A binder at this site had to cover a strip of methionine, valine, leucine and proline side chains while also accommodating the arginines and acidic residues around it. Nonpolar surface is generally best shielded from water, whereas charged groups need either water or a polar partner, and here the two lay side by side. The target was a bacterial DUF86 domain-containing protein.

Target sequence: MADIPERDAALLLDMLLAARDALEFTDGLTKERFLSSRLHQNAIIRSLEVIGEAAGRVSTESTSTLPVIPWRAVTGMRHRLIHGYATVDLEMVWEVVNEEIAPLIDILEPLVPADDDTDE

Starting minibinder, 87 residues: MESEERRILKMHLMFLLFELSLAKKQGEKVEVEPSDYKGLSESGKKAYQLLAKFFNSDNKAEVIDEIKKELEKEDAKILLDIIAKPQ

Structure prediction before any mutation:
């Protein structure tokens, strides 16, 4: 992406890849199965934490050009997930992943360079 | 095709709701700043602020009335649907 610093582009890519992982981990999964599966819960929550960590590291220069992304709330999500493991609202995790991660992916995809690990 | 603006608004509100819900369980309040929502329309900015106000207010009925009076119809519907979710 022109005019996005290379470090910020790498962080946007980290966000995108983690968001894709979160969706992959919900593939074929019902809410009931998610709520009873610590494996899926841990994998999905870890993916959300990576998204928030990367988002928090993107420079103000880049975030100011991308106000469509809710930077503060996404970064705050990670803070709350890490701080309050025992208080995590698993139903809210499910809703965010099922409803809002795909729109986030749609926003991120045009901002990052094509994946260099494509099958050449 | 107004849905792009509404999808963006919903995404902002859902991420904020998630943070607000977790913070409430942790006994903390989340304060929002203008930079947190500058990518939203003027009506969307107000919706964002009203969601935070709803969580921070002792008088939730008053905030619901404000939502109905102050927002464009479609933004109010989105926010009211979000507030009605279990927390």
């Amino acid at each position: 992406m022109a005019d996005i610093p290379e470090r910020d582009a790498a962080l946007l890519l980290d966000m995108l890849l983690a968001a894709r992982d979160a969706l992959e981990f919900t593939d074929g999964l019902t809410k009931e199965r998610f709520l009873s599966s610590r494996l899926h819960q841990n994998a999905i929550i870890r993916s959300l934490e990576v998204i928030g960590e990367a988002a928090g590291r993107v420079s103000t220069e880049s975030t100011s050009t991308l106000p469509v992304i809710p930077w503060r709330a996404v970064t705050g999500m990670r803070h709350r997930l890490i701080h309050g493991y025992a208080t995590v609202d698993l139903e809210m995790v499910w809703e965010v992943v099922n409803e809002e991660i795909a729109p986030l992916i749609d926003i991120l995809e045009p901002l990052v360079p094509a994946d260099d690990d494509t099958d050449e | 095709m107004e849905s792009e603006e509404r999808r963006i608004l919903k995404m902002h509100l859902m991420f904020l709701l998630f943070e607000l819900s977790l913070a409430k369980k942790q006994g903390e309040k989340v304060e929002v700043e203008p930079s947190d929502y500058k990518g939203l329309s003027e009506s969307g900015k107000k919706a964002y602020q009203l969601l935070a106000k709803f969580f921070n207010s002792d008088n939730k009925a008053e905030v619901i009335d404000e939502i109905k009076k102050e927002l464009e119809k479609e933004d109010a519907k989105i926010l009211l649907d979000i507030i009605a979710k279990p927390q």

All structures were computed, and every outcome was a prediction drawn from a modeled interface rather than a measurement.

The starting design, which served as the initial baseline, laid its first helix along the site. Binder M11, F15, F18 and L22 faced the nonpolar strip, while binder E19 and E28 paired with target R72 and R80. From the fourth helix, binder K85 reached target E95.

The swap F18->N, in the first helix, reduced predicted binding. The phenylalanine had sat among target M77, L81, M92, V93 and V96, and asparagine reached only M92. Binder K10 also lost its salt bridges to target E99 and E100. A short polar amide probably left this hydrophobic pocket poorly filled.

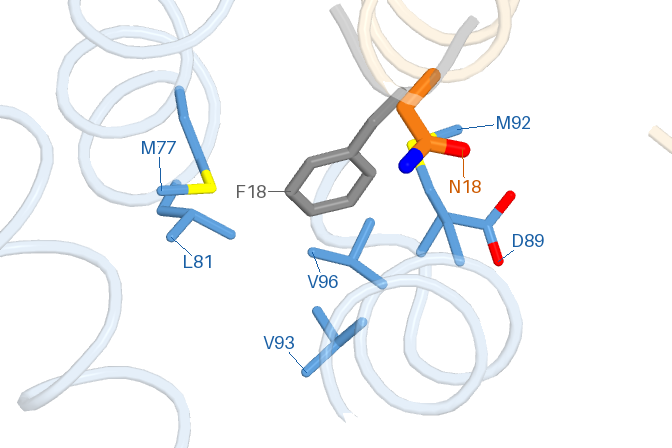
Binder F18->N is shown with the old side chain in gray, the new one in orange, and target M77, L81, D89, M92, V93 and V96 in blue. Only one of the repeated predictions is pictured each time, with dashes for its possible hydrogen bonds; the text counts only contacts that most of the models share.

F18->I also scored below the baseline. Isoleucine kept target M77, M92, V93 and V96 but lost L81, and new contacts elsewhere, including a salt bridge from binder K85 to target E99, did not compensate. Nonpolar character alone was apparently not enough at this position.

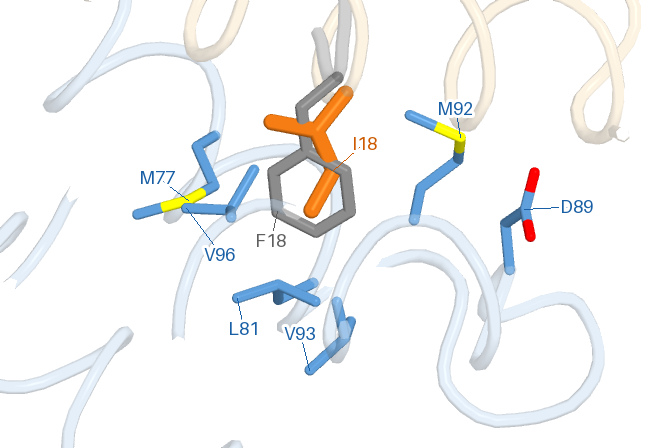
Binder F18->I is shown among target M77, L81, M92, V93 and V96.

L17->Y + E31->R was predicted to diminish binding. Tyrosine lay against target M92, as leucine had, while binder loop position 31 only grazed target R72 with either charge. The neighboring binder F18 lost touch with target L81. The larger ring may have disturbed local packing, though the effects of the two swaps could not be separated.

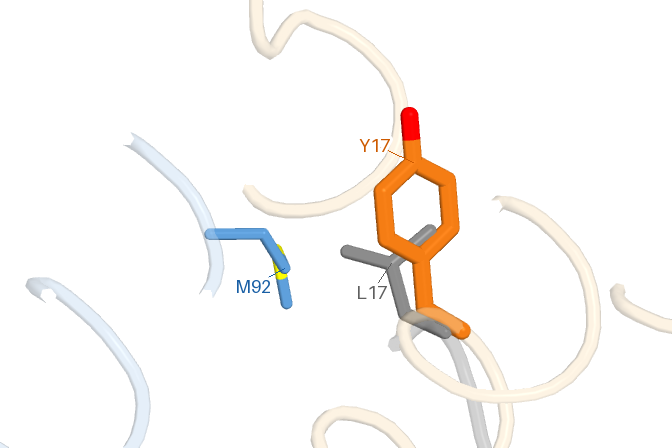
Binder L17->Y is shown beside target M92.

With F15->G + K85->R, predicted binding was greatly reduced. Binder F15 had covered target P70, V74, M77 and V96, whereas glycine scarcely reached A73, and the binder shifted on the target. Arginine at position 85 preserved the salt bridge to target E95. The glycine was the likelier cause, since it removed a large nonpolar surface and tends to loosen helices, but it was not tested alone.

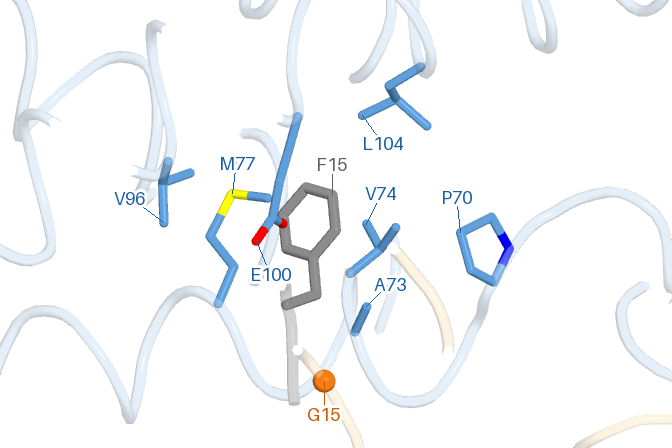
Binder F15->G is shown with target P70, A73, V74, M77 and V96.

The variant L17->F + K85->A scored below the baseline. Phenylalanine found no partner beyond target M92, and alanine gave up the salt bridge to target E95. Binder F18 again lost target L81, and binder K10 lost its salt bridge to target E100. Either the added bulk or the missing charge could have been responsible.

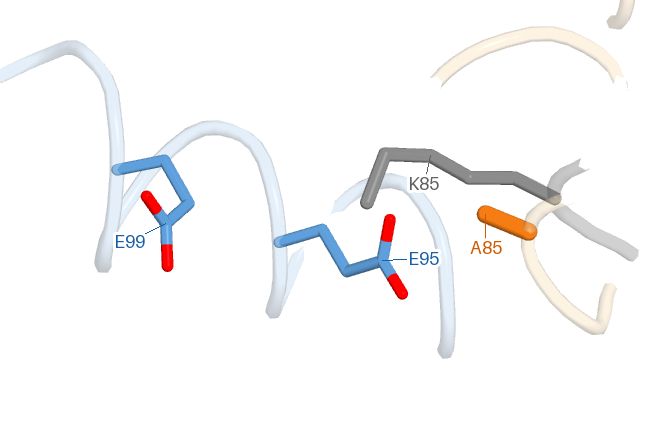
Binder K85->A is shown near target E95 and E99.

M14->F + L17->F was expected to hurt binding. Binder M14 had touched only target E100, and the new ring spread over M92, E95, V96 and E99 as well, while position 17 stayed on M92. However, binder R7 and K10 lost their salt bridges to target D106 and E100, and binder L22 lost target V88. One reading was that the rings gained local contact at the expense of fit along the rest of the helix.

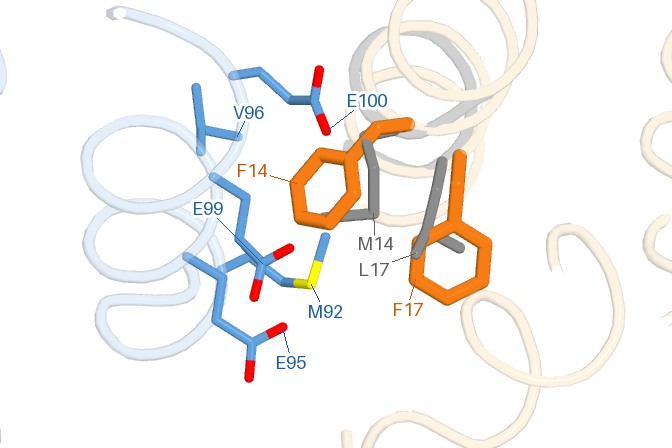
Binder M14->F + L17->F is shown against target M92, E95, V96, E99 and E100.

R7->K, near the start of the first helix, left predicted binding unchanged. Arginine had rested on target P103 and paired with D106, whereas lysine made no lasting contact. Binder M14 picked up target E95. The arginine's interactions seemed dispensable, as those at the exposed edge of an interface often are.

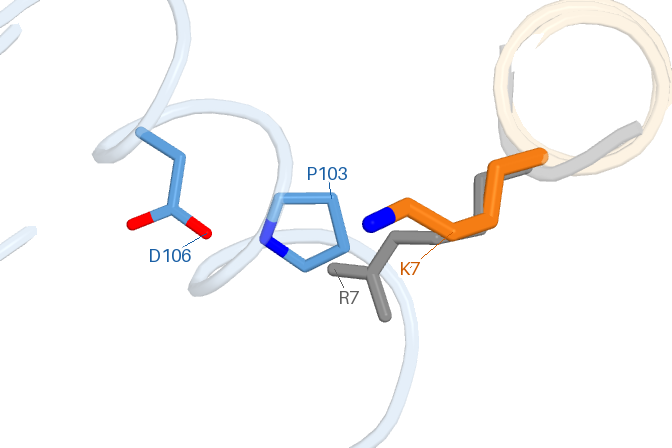
Binder R7->K is shown with target P103 and D106.

R7->Y likewise scored about level with the baseline. Tyrosine retained target P103 without the salt bridge to D106, and binder K85 gained a salt bridge to target E99. Position 7 appeared not to need a positive charge. The starting design remained the baseline.

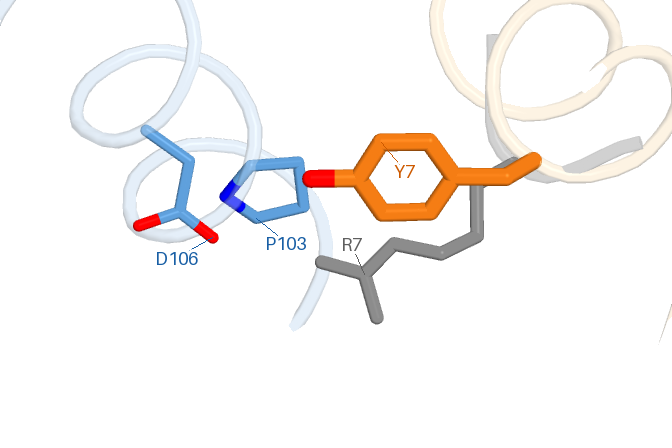
Binder R7->Y is shown beside target P103 and D106.

F18->L improved predicted binding and was carried forward. Leucine contacted target M77, M92, V93 and V96, giving up L81. Binder H12 gained a hydrogen bond to the backbone of target P67, and binder M14 extended onto target E95 and V96, although the salt bridges from binder R7 and K25 to target D106 and D89 disappeared.

Isoleucine had reached the same pocket residues with the opposite outcome, so the identity of those partners could not explain the difference. Leucine branches farther from the backbone and suits a helix better than isoleucine does. It may have seated the helix more comfortably than either isoleucine or the bulkier phenylalanine, while supplying the nonpolar surface that asparagine lacked.

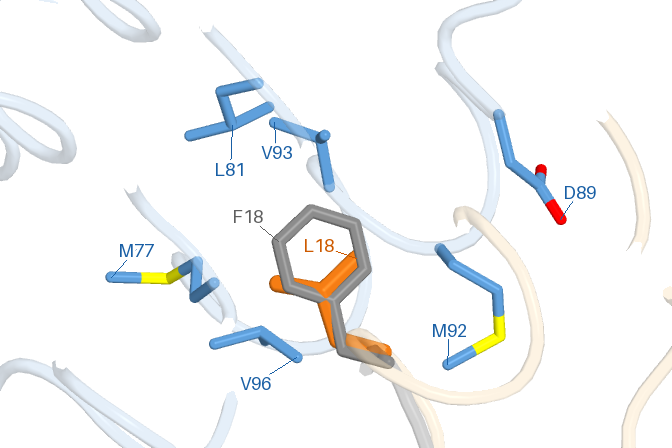
Binder F18->L is shown among target M77, L81, M92, V93 and V96.

On this new baseline, S21->Y was predicted to diminish binding. The serine, about a helical turn beyond binder L18, had formed a hydrogen bond with target D89. Tyrosine lay against target M92 instead, and the bond from binder H12 to target P67 was lost. A small hydroxyl probably matched the aspartate better than one held out on a long ring.

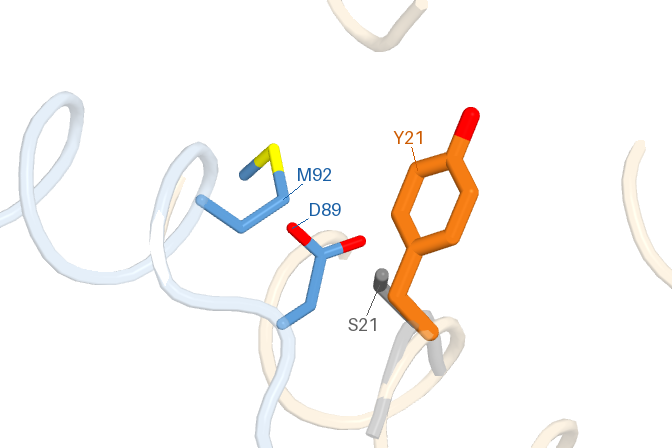
Binder S21->Y is shown with target D89 and M92.

I8->L + M11->K scored far below the baseline. Binder I8 had touched target V68, and binder M11 had nestled among target P70, P103, L104 and I107. The variant could not be placed reliably on the target, so its contacts were unknown. Putting a charged lysine into that nonpolar cluster seemed more disruptive than exchanging isoleucine for leucine, although neither swap was isolated.

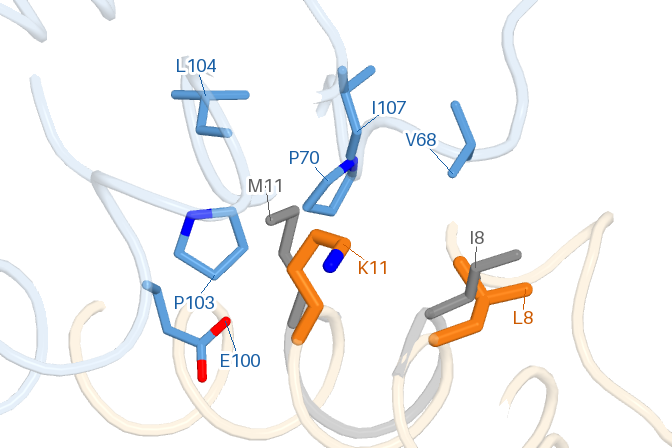
Binder I8->L + M11->K is shown with target V68, P70, P103, L104 and I107.

P86->S, at the end of the fourth helix, was predicted to boost binding and joined the baseline. Proline had only brushed target E91 and M92, and serine had no persistent partner, so the contacts did not explain the gain. Freeing the backbone from the proline ring was one possible cause.

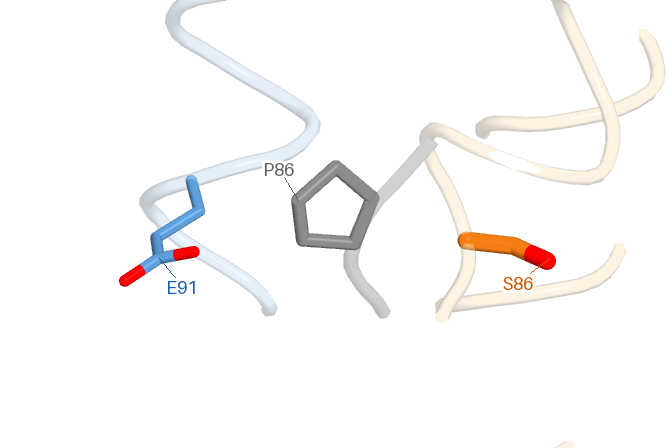
Binder P86->S is shown near target E91.

E4->A + L22->M scored above the baseline, and both swaps were kept. Binder position 4 had no stable contact before or after. Methionine at position 22 met target R80, L81, V88 and D89, just as leucine had. Nearby, binder Q26 gained a hydrogen bond to target T87, while farther back binder K10 lost its salt bridge to target E99. The flexible methionine may have conformed better to this partly polar surface, but a contribution from the helix-favoring alanine could not be excluded.

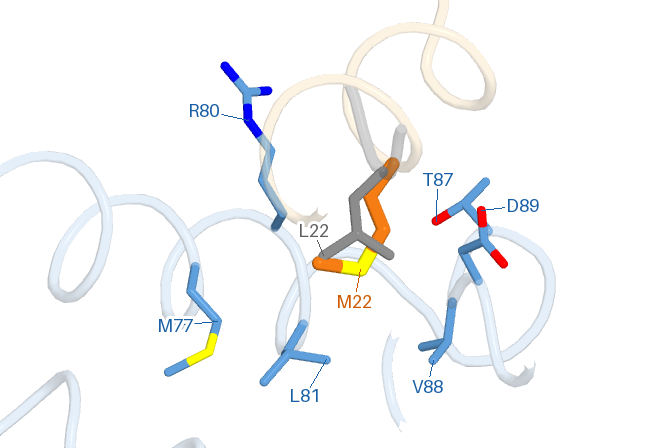
Binder L22->M is shown among target M77, R80, L81, T87, V88 and D89.

Predicted binding was sharply reduced by Q26->Y. At the end of the first helix, glutamine had formed hydrogen bonds with target T87 and with both the backbone and side chain of R80, while also lying against H83. Tyrosine kept only a packing contact with T87. Binder E19 gained a salt bridge to target R80, but binder H12 lost its bond to target P67. The glutamine amide, able to donate and accept hydrogen bonds at separate atoms, probably served a network that the ring could not reproduce.

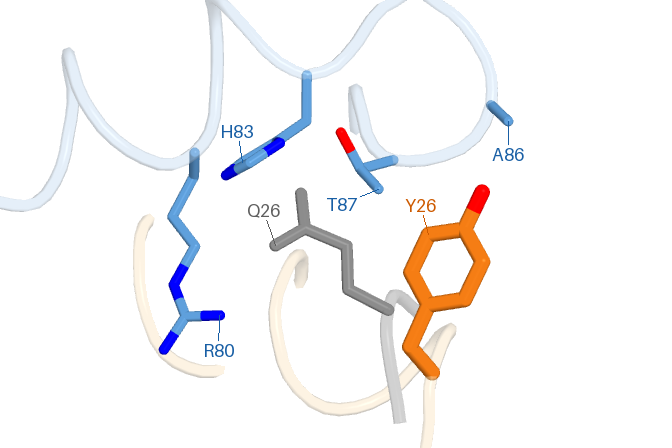
Binder Q26->Y is shown with target R80, H83, A86 and T87.

H12->Y made no appreciable difference to predicted binding and was not adopted. Like histidine, tyrosine at this first-helix position bonded to the backbone of target P67 and touched P70. It traded contact with target V68 for I69, where it added a backbone hydrogen bond. This target loop seemed to accept either polar ring.

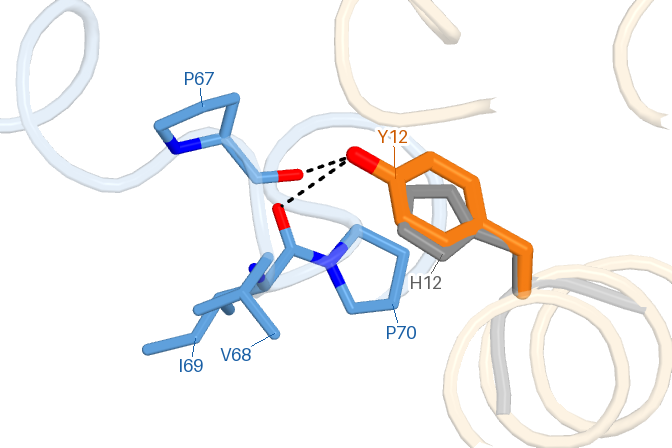
Binder H12->Y is shown beside target P67, V68, I69 and P70.

The loop swap E28->Q scored about the same as the baseline, which stayed in place. The salt bridge to target R80 became a hydrogen bond, binder R7 gained a bond to the backbone of target E99, and binder K25 lost contact with target D89. A neutral polar partner appeared to serve R80 about as well as a charged one.

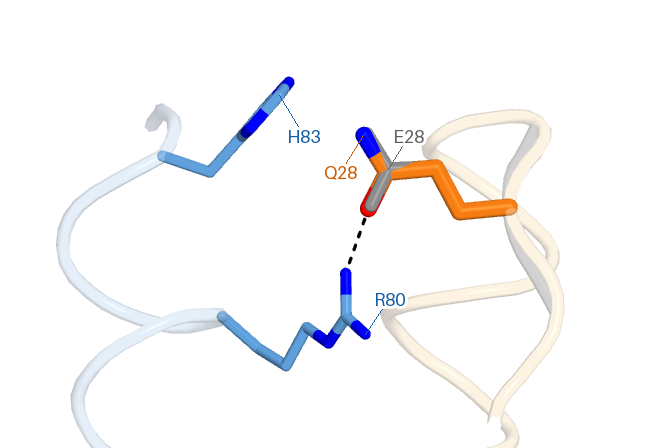
Binder E28->Q is shown near target R80 and H83.

M11->T + M14->S was expected to hurt binding. Threonine kept target P70 but lost P103, L104 and I107, and serine lost target E95 and V96. Both new hydroxyls bonded to target E100, while binder K85 lost its salt bridge to target E95. Taken together, the new hydrogen bonds apparently did not repay the loss of the methionines' long nonpolar side chains.

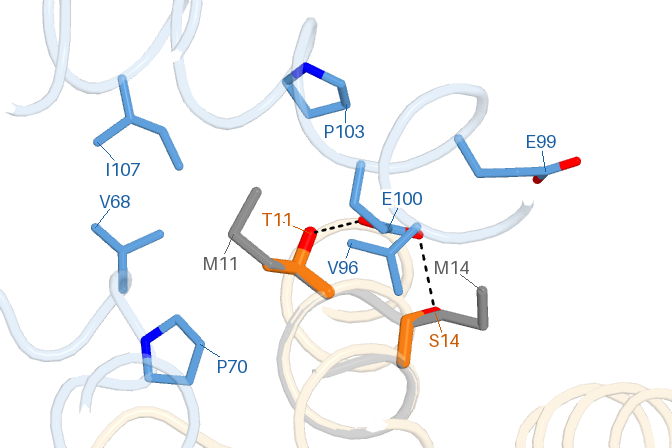
Binder M11->T + M14->S is shown with target P70, V96, E100, P103 and I107.

The best design overall carried E4->A + F18->L + L22->M + P86->S. It scored far above the starting design, and its interface was modeled with confidence.

Final sequence: MESAERRILKMHLMFLLLELSMAKKQGEKVEVEPSDYKGLSESGKKAYQLLAKFFNSDNKAEVIDEIKKELEKEDAKILLDIIAKSQ

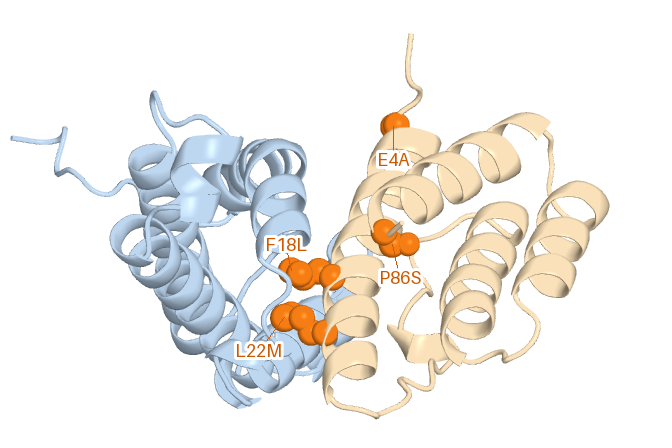
The final complex is shown with the target in pale blue, the binder in pale orange, and the changed binder side chains A4, L18, M22 and S86 as orange spheres.

The predictions favored a helix with a closely fitted nonpolar face. Binder M11 covered target P70, P103, L104 and I107, binder F15 lay over target V74 and M77, and binder M14 reached target V96. At binder position 18, facing target M77, M92, V93 and V96, leucine was preferred to phenylalanine, isoleucine and asparagine. Methionine at binder position 22 was favored together with alanine at 4, and serine was preferred to proline at 86.

Around that face, the predictions favored well-placed polar groups, especially binder Q26 against target R80 and T87, and the small binder S21 against target D89. Binder positions 7, 12 and 28 tolerated the alternatives tried. The clearest things to avoid were tyrosine at 21 or 26 and asparagine or isoleucine at 18. Paired swaps also argued, less directly, against charge at 11, short polar residues at 11 and 14, glycine at 15 and aromatic rings at 17.